# Designing a minibinder against a Moranbacteria hydrolase

The target was a metal-dependent hydrolase from Candidatus Moranbacteria.

Target sequence: MERHAEIKYTVKRSGKAKSVRLSVSLGGEVEVTAPTVCSAGFIEEFVWKNSSWIADRLAHFSKFEGKTVIRTHRRDYLKFKEAARKLVKERIAHFNKFYNFKFNRIAIRNQKTLWGSCSGDGNLNFNYALVKIRPDLADYVIVHEMCHLWHFDHSRDFWELVSRTVPDYKRKRKDLRETVFV

Starting binder: MTLEERKEQFKEMSIGGPFSMSEEPEKDEDGNILSFNLYLNYDDDATEADIKKSEEVFMSIPDDF

Structure prediction before any mutation:
């Protein structure tokens, strides 16, 4: 007799539920929500009979395997925008005790591809998602964009400048490349 | 068996029943898929007997095609 692969899932029961819901979420989690009266045997069979659907939907998310995933959206941005502004301003002031750079303004963005940027006019832009990552990674992003106030490229001199406050910047770069927005 | 084939078999076996199957992704404001959701839905007036009937109908659908 051939055995089928086991599917790992969680079950949540609700007296208010008007449906059985089988969910595959970002991050690869599988969950069933069901009315309290649904039998455990039915839920197992429902998951089993829909195993191809589960596998196909997990495959959609598999491109994020091995990466840290940050969920971003407009409601979340509006909620955390001012916290992000406070964080960035505080950390810029901290690092600027060392660098003493002049800059024009700071803006907080909701972008899917960038953690930060610096314009030729000294405008610093930062993703609000900096509040959602490790503080040392956020510090690296902030220092990186601050150093563009002096070096508007990624030369050896630029990285030397970054290294004065973030000596392990190579590790920070790697860790950030392993973080994706969704 | 595909999801569409299973939905069609379930529909055929439960003709006129107070339940259906559907799929609705959850998306953020930018259209990114946060989850895929497969539902077995009951009508608002479905009783416990209707729910148990839906279980019997679903359990009777063959696993392998």
């Amino acid at each position: 007799m051939e055995r089928h692969a086991e599917i790992k899932y969680t079950v949540k029961r609700s007296g208010k539920a008007k449906s059985v819901r089988l969910s595959v979420s970002l991050g690869g989690e599988v969950e069933v929500t069901a009315p309290t009266v649904c039998s455990a045997g039915f839920i197992e069979e429902f998951v089993w009979k829909n195993s191809s659907w589960i596998a196909d939907r997990l495959a959609h998310f598999s491109k994020f395997e091995g990466k840290t995933v940050i969920r971003t959206h407009r409601r979340d941005y509006l909620k955390f925008k001012e916290a992000a502004r406070k964080l960035v301003k505080e950390r810029i002031a901290h690092f600027n005790k060392f660098y003493n750079f002049k800059f024009n303004r700071i803006a907080i963005r909701n972008q899917k591809t960038l953690w930060g940027s610096c314009s030729g006019d000294g405008n610093l832009n930062f993703n609000y998602a900096l509040v959602k990552i490790r503080p040392d990674l956020a510090d690296y992003v902030i220092v990186h964009e601050m150093c563009h106030l002096w070096h508007f490229d990624h030369s050896r001199d630029f990285w030397e400048l970054v290294s004065r406050t973030v000596p392990d910047y190579k590790r920070k770069r790697k860790d950030l490349r392993e973080t994706v927005f969704v | 068996m595909t999801l569409e084939e299973r939905k069609e078999q379930f529909k055929e076996m439960s003709i006129g029943g107070p339940f259906s199957m559907s799929e609705e992704p959850e998306k953020d404001e930018d259209g990114n898929i946060l989850s895929f959701n497969l539902y077995l839905n009951y009508d608002d007036d479905a009783t416990e007997a209707d729910i148990k009937k839906s279980e019997e109908v679903f359990m009777s659908i063959p696993d392998d095609f």

Every structure here was computed rather than measured, so read each effect on binding as a prediction.

## Round 1: p.Glu55Asp and p.Phe58Arg

In the binder's second helix, Glu55 hydrogen-bonded to target Ser39 and touched Phe42, while Phe58 lay against target Phe42, Phe46 and Lys49. In simulations, the variant was predicted to bind less favorably than the starting binder, which remained the working design.

Asp55 reached Ser39's backbone but not its side chain. Arg58 formed a salt bridge with target Glu45 but left Phe46 and Lys49. A charge probably suited this aromatic patch less well than a ring.

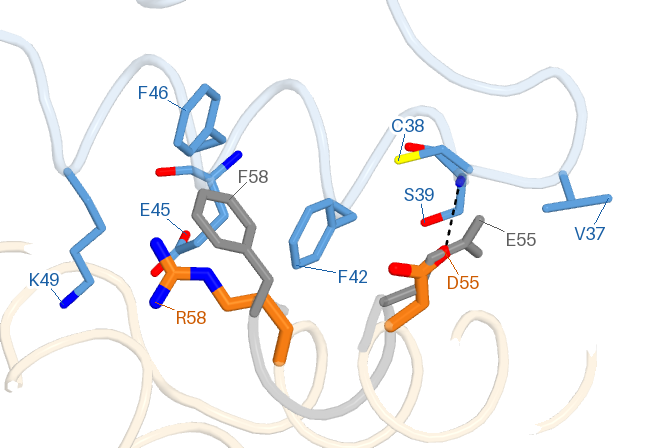
p.Phe58Arg and p.Glu55Asp near target Ser39, Phe42, Glu45 and Phe46, with old side chains gray (overlaid on the new pose), new ones orange and target residues blue. The close-ups each come from a single predicted structure, whose polar contacts are dashed; the text follows the consensus of the predictions, so the two can differ.

## Round 2: p.Arg6Tyr and p.Phe36Tyr

Binder Arg6, in the first helix, hydrogen-bonded to the backbone of target Lys49, bringing like charges together. Phe36, on the second strand, nestled among target Trp53, Arg57, His60 and Phe61. Following these substitutions, predicted binding was essentially unaltered, and neither was kept.

Tyr36 added a hydrogen bond to His60, while Tyr6 made no lasting contact. Arg6 may have been worth little, its bond offset by repulsion.

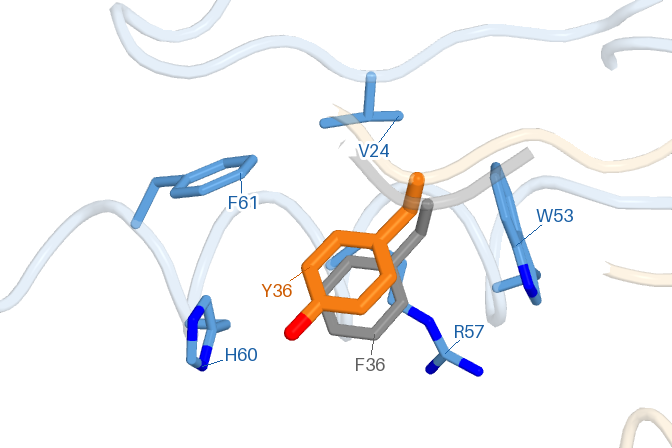
p.Phe36Tyr among target Trp53, Arg57, His60 and Phe61.

## Round 3: p.Arg6Tyr, p.Glu29Asp and p.Glu55Asp

Alongside Arg6 and Glu55, this round changed binder Glu29, a loop residue bonded to the backbone of target Arg74. The modeled association was on par with the working design, which stayed.

Tyr6 only grazed target Lys49, Asp29 disengaged, and Asp55 touched Phe42 without bonding to Ser39. These polar contacts seemed dispensable, pointing to p.Phe58Arg as the likelier liability in round 1.

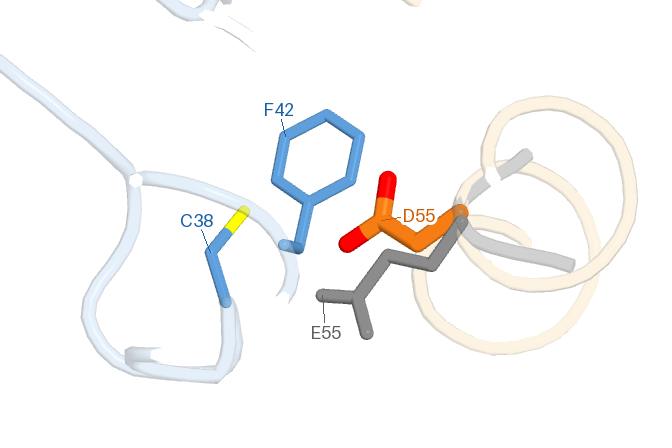
p.Glu55Asp near target Cys38 and Phe42, with the old binder overlaid on the new pose.

## Round 4: p.Arg6Gln and p.Leu40Thr

Binder Arg6 sat by target Lys49, while Leu40, on the second strand, paired backbones with target Val20 and touched Phe46. The takeaway was that predicted binding held steady, and the working design stood.

Gln6 let go of the target. Thr40 preserved both contacts and added hydrogen bonds to target Ser19 and Val20, but binder Tyr42 lost its backbone bond to target Lys18. Gains and losses may have canceled.

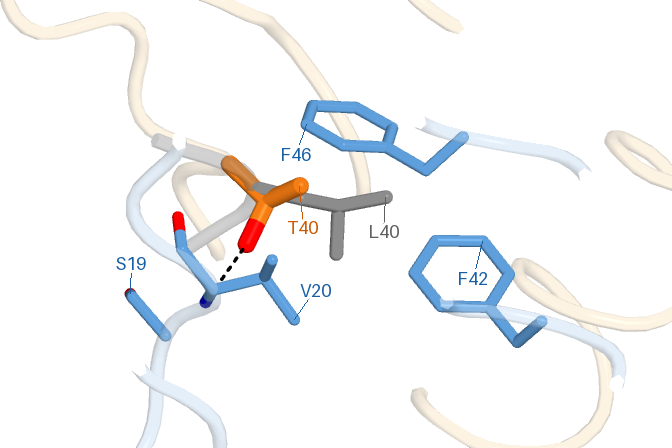
p.Leu40Thr beside target Ser19, Val20 and Phe46.

## Round 5: p.Phe36Met and p.Lys52Asp

Binder Phe36 occupied the site beside target Trp53, and Lys52, in the second helix, bonded to the backbone of target Val37. Together, the substitutions were predicted to be strongly detrimental and were discarded.

Met36 no longer reached target His60, Asp52 lost touch with Val37, and binder Asp30 lost its salt bridge to target Lys112. These changes did not clearly explain so large a drop; the Val37 bond had also vanished in round 3 without cost.

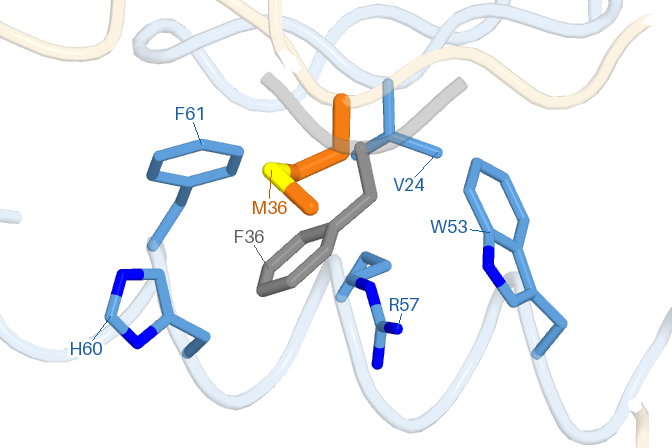
p.Phe36Met among target Trp53, Arg57, His60 and Phe61.

## Round 6: p.Arg6Asn, p.Tyr39Lys and p.Tyr42Phe

Besides Arg6, two binder strand residues changed: Tyr39, resting on target Arg21, and Tyr42, against target Lys18, Ser19, Val20 and Pro35. The result was expected to be neither a tighter nor a looser binder, and it was not adopted.

Asn6 was disengaged, while Lys39 and Phe42 retained their predecessors' contacts. Neither tyrosine hydroxyl appeared essential.

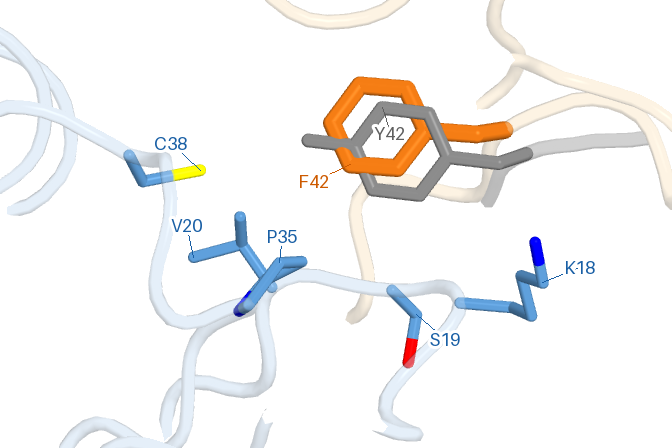
p.Tyr42Phe beside target Lys18, Ser19, Val20 and Pro35.

## Round 7: p.Arg6Met and p.Glu48Leu

Binder Arg6 faced target Lys49, and Glu48, in the second helix, leaned on target Val37. In simulations, this variant was predicted to bind more favorably, and it became the working design.

Met6 lay along target Lys49 and Asn50, and Leu48 stayed on Val37. Methionine plausibly removed repulsion while maintaining contact, which tyrosine, glutamine and asparagine had not managed. Leucine may also have suited the nonpolar valine better than a carboxylate did. The two contributions could not be separated.

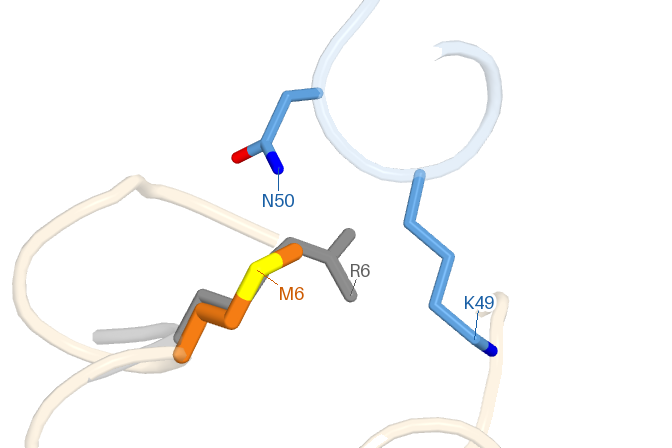
p.Arg6Met beside target Lys49 and Asn50.

## Round 8: p.Ile33Lys, p.Phe36Tyr and p.Met59Arg

Binder Ile33, in a loop, and Phe36 both touched target Phe61; Met59, in the second helix, met target Phe42 and Glu45. Following the substitutions, predicted binding was reduced, so they were dropped.

Tyr36 again bonded to target His60, but Lys33 scarcely reached Phe61, and Arg59 traded its packing for a backbone bond to target Lys49. Lost nonpolar contact was a plausible cause.

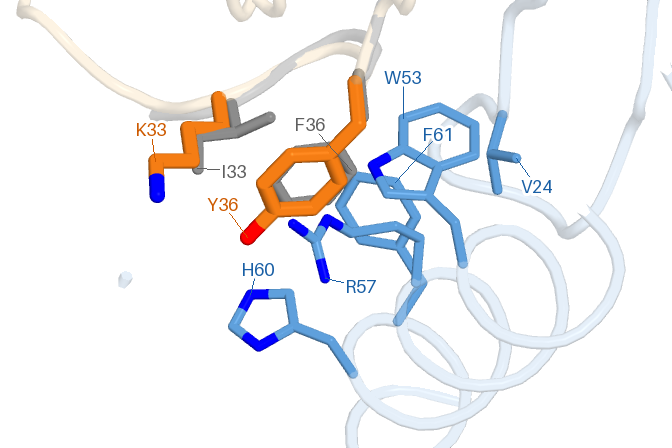
p.Phe36Tyr and p.Ile33Lys near target Trp53, His60 and Phe61, with the old binder overlaid on the new pose.

## Round 9: p.Met21Phe, p.Asn41Thr and p.Glu55Trp

Binder Met21, on the first strand, contacted target Phe46; Asn41 brushed target Lys18 and Ser19; and Glu55 bonded to target Ser39. The modeled association was strongly disfavored relative to the working design, which was retained.

Phe21 hardly met Phe46, Thr41 rested on Ser19, and Trp55 spread over target Val37, Cys38 and Phe42. Binder Leu3 also left target Trp53. The bulky rings may have disturbed how the binder sat.

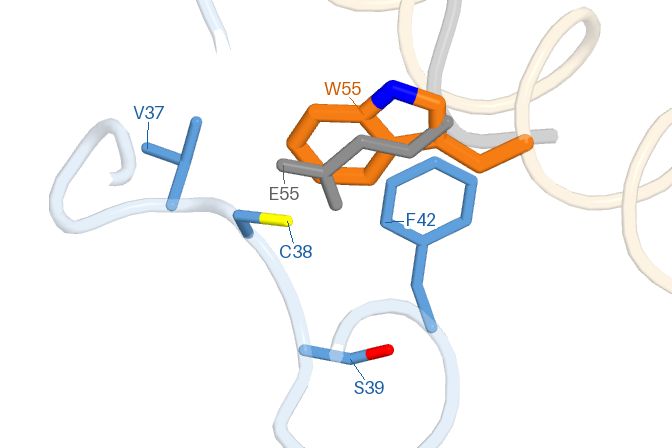
p.Glu55Trp near target Val37, Cys38, Ser39 and Phe42.

## Round 10: p.Met59Tyr, p.Ile61Glu and p.Asp63Glu

Binder Met59 lay against target Phe42 and Glu45. In the tail, Ile61 made a backbone bond and Asp63 a salt bridge to target Lys49. Here the lesson was that computed binding deteriorated sharply, and nothing was carried forward.

The binder settled differently, with none of the new residues holding the target and its first helix leaving target Lys49, Asn50 and Trp53. The original tail may have helped fix its orientation.

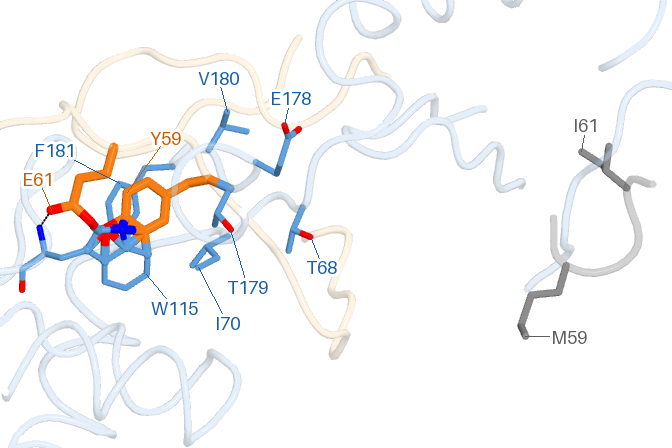
p.Met59Tyr and p.Ile61Glu with target Trp115, Val180 and Phe181, the old binder overlaid on the new pose.

## Round 11: p.Tyr42Asp and p.Met59Trp

Binder Tyr42 covered target Lys18, Ser19 and Pro35, while Met59 adjoined target Phe42 and Glu45. The pair was predicted to be highly detrimental and was rejected.

No reliable arrangement of the complex emerged, so new contacts could not be read. Removing the ring at 42 or crowding position 59 could each have contributed.

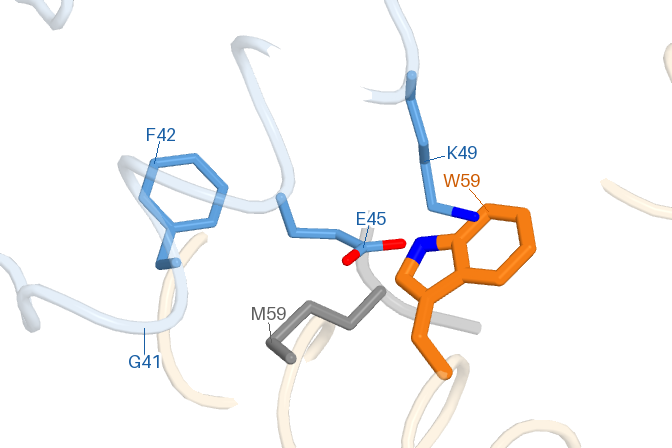
p.Met59Trp near target Phe42, Glu45 and Lys49, with the variant placed on the earlier design's pose.

## Round 12: p.Phe36Tyr and p.Tyr39His

On the binder's second strand, Phe36 contacted target His60 and its neighbors, and Tyr39 rested on target Arg21. The substitutions were expected to make a looser binder and were not kept.

Tyr36 bonded to His60, and His39 added a bond to target Ser19 while staying on Arg21. The contacts did not explain the decline, a reminder that extra hydrogen bonds need not help.

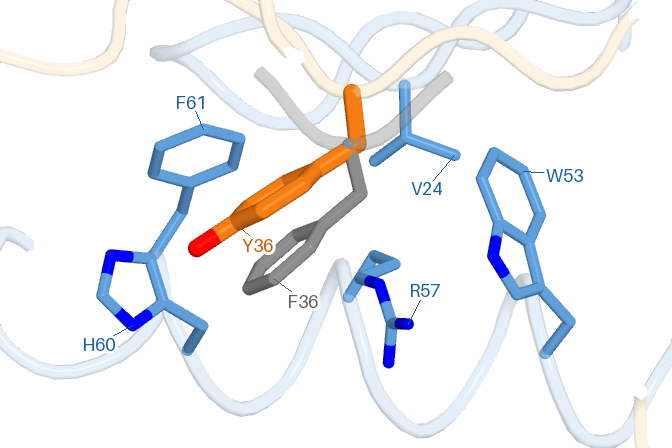
p.Phe36Tyr beside target Trp53, Arg57, His60 and Phe61.

## Round 13: p.Leu34Phe, p.Phe36Tyr and p.Leu40Pro

Binder Leu34, Phe36 and Leu40 paired backbones with target Leu26, Val24 and Val20, respectively. In simulations, the variant was predicted to bind far less favorably, leaving the working design in place.

Phe34 and Tyr36 stayed paired, but Pro40 lost its bond to Val20 and the binder moved. Proline has no amide hydrogen to donate, so interrupted strand pairing was the likeliest cause.

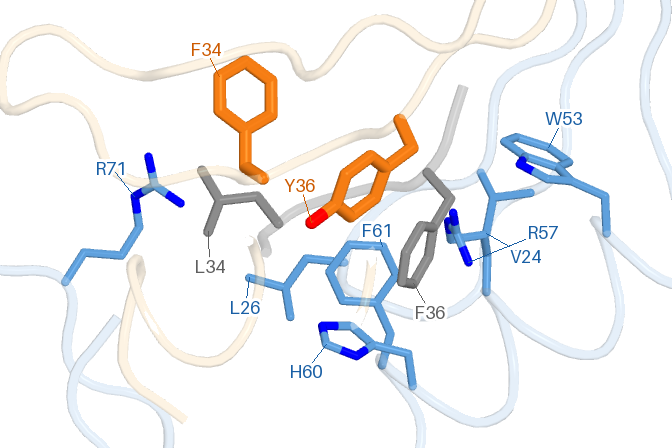
p.Phe36Tyr and p.Leu34Phe near target Val24, Leu26, Phe61 and Arg71.

## Round 14: p.Glu23Gln, p.Glu55Gln and p.Met59Ile

Binder Glu23, on the first strand, hydrogen-bonded to target Trp53 and formed a salt bridge with Arg57. Glu55 held target Ser39, and Met59 touched target Phe42 and Glu45. Following the substitutions, predicted binding was greatly reduced, and they were abandoned.

Gln55 and Ile59 preserved those contacts, but Gln23 offered Arg57 only a hydrogen bond, and binder Leu3 and Met6 lost their target partners. The missing charge at 23 may have mattered, though it was never tested alone.

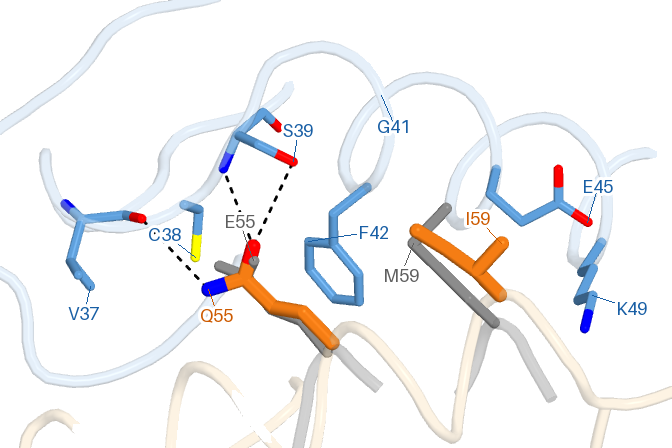
p.Glu55Gln and p.Met59Ile near target Ser39, Phe42 and Glu45.

## Round 15: p.Leu34Phe, p.Tyr42Phe and p.Phe58Leu

Binder Leu34 paired with target Leu26, Tyr42 reached target Pro35, and Phe58 lay among target Phe42, Glu45, Phe46 and Lys49. The modeled association was heavily disfavored, so the working design stood.

Phe34 gained target Arg71, the binder's new Phe42 missed Pro35, and Leu58 kept the same neighbors. Since p.Tyr42Phe had been tolerated in round 6, suspicion fell on the other substitutions; leucine perhaps filled the aromatic patch less completely.

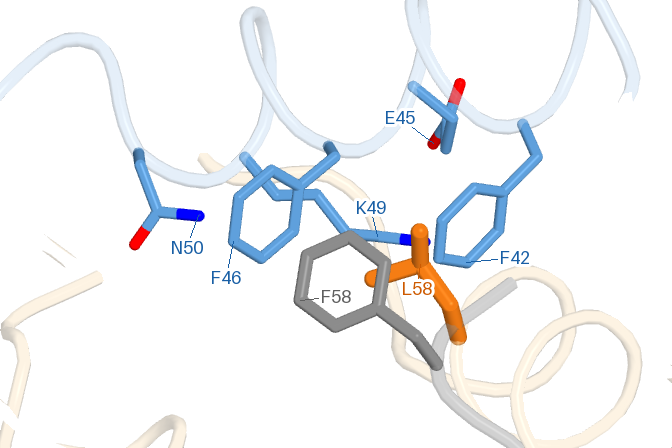
p.Phe58Leu among target Phe42, Glu45, Phe46 and Lys49.

## Round 16: p.Leu3Val, p.Ser14Ala and p.Ile15Glu

Binder Leu3, in the first helix, touched target Trp53. Ser14 in that helix and Ile15 in the following loop had no lasting target partners. The upshot was that predicted binding improved, and this became the working design.

Val3 stayed on Trp53, while Ala14 and Glu15 remained off the interface, so the contacts did not account for the gain. Alanine favors helices and glutamate tolerates solvent, which might have steadied the binder's own fold.

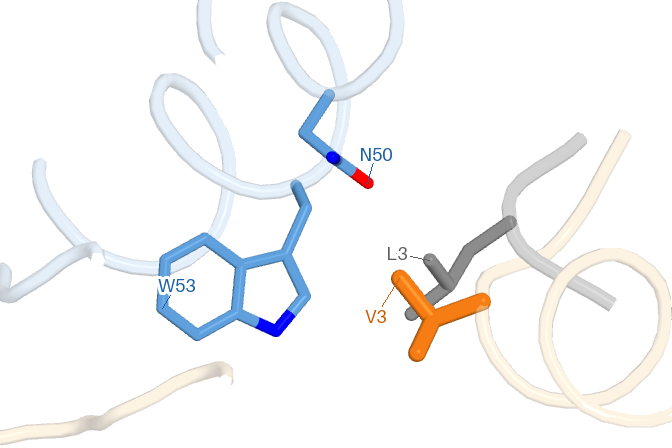
p.Leu3Val near target Asn50 and Trp53.

## Round 17: p.Leu40Gln and p.Asp63Tyr

Binder Leu40 contacted target Phe42 and Phe46, while Asp63 touched target Trp48 and formed a salt bridge with Lys49. These substitutions were predicted to be severely detrimental and were set aside.

Gln40 remained paired with target Val20 but left Phe42, and Tyr63 kept only Trp48. The lost salt bridge, or a long polar side chain beside the aromatic rings, could have been responsible.

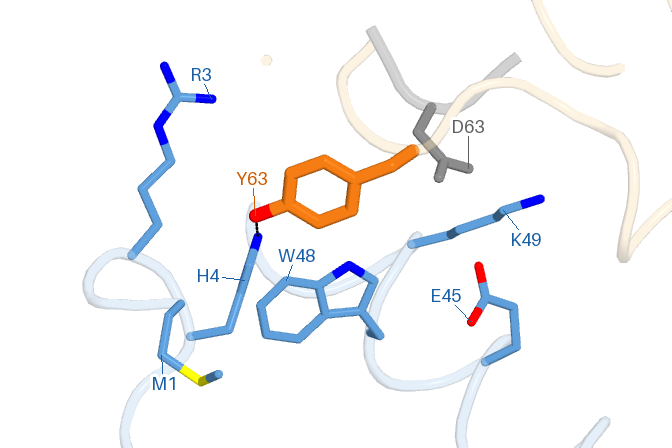
p.Asp63Tyr near target Glu45, Trp48 and Lys49.

## Round 18: p.Asp30Gly, p.Ser35Thr and p.Phe36Val

Binder Asp30 skimmed the target around His73 and Lys112, Ser35 rested on target Ser25, and Phe36 sat between target Trp53 and His60. The variant was expected to be about as tight a binder as the working design, which was retained.

Gly30 stayed peripheral, and Thr35 added a hydrogen bond to Ser25. Val36 lost His60 but kept target Trp53, Arg57 and Phe61. A ring therefore seemed optional here, at least alongside these substitutions.

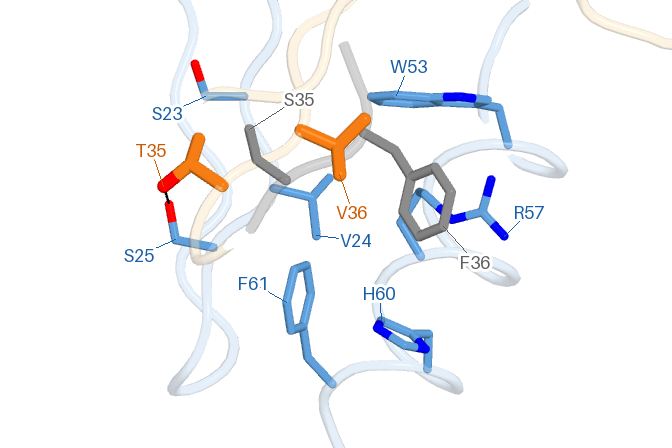
p.Phe36Val and p.Ser35Thr near target Ser25, Trp53, Arg57 and Phe61.

## The resulting design

The best design came from round 16 and carried p.Leu3Val, p.Arg6Met, p.Ser14Ala, p.Ile15Glu and p.Glu48Leu. It was predicted to bind far better than the starting binder, with a confidently modeled interface.

Final binder: MTVEEMKEQFKEMAEGGPFSMSEEPEKDEDGNILSFNLYLNYDDDATLADIKKSEEVFMSIPDDF

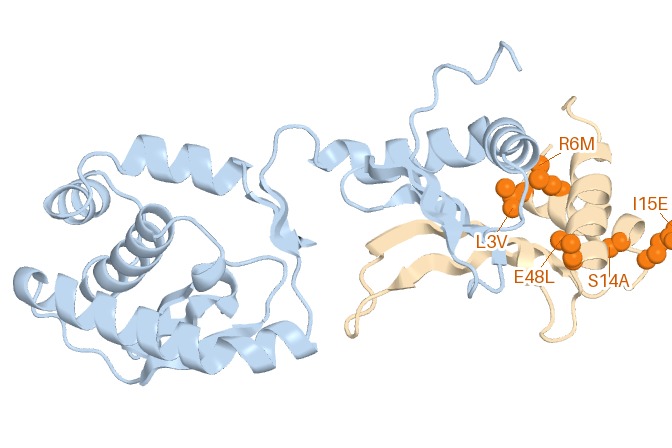
The final complex, with the target pale blue, the binder pale orange and side chains that differ from the start as orange spheres.

## What this target wants

The predictions favored a binder strand whose positions 34, 36, 38, 40 and 42 paired with the target backbone from Leu26 to Lys18. Its preferred side chains were phenylalanine or valine at 36 by target Trp53 and Phe61, leucine at 38 and 40 by target Phe46, and a ring at 42 by target Pro35. Threonine was also tolerated at 40.

Around that strand, the models favored binder Phe58 and Met59 on the target helix bearing Phe42 and Glu45, Met6 along target Lys49, and Leu48 on target Val37. They also favored keeping binder Glu23 and Asp63 opposite target Arg57 and Lys49.

Variants with proline or glutamine at binder position 40, aspartate at 42 or 52, tryptophan at 55, or any tested replacement at 58 or 59 were predicted to bind worse. Because substitutions came in groups, these are cautions rather than isolated effects. Added hydrogen bonds brought no evident predicted gain, whereas preserved strand pairing and well-fitted nonpolar contacts marked the favored designs.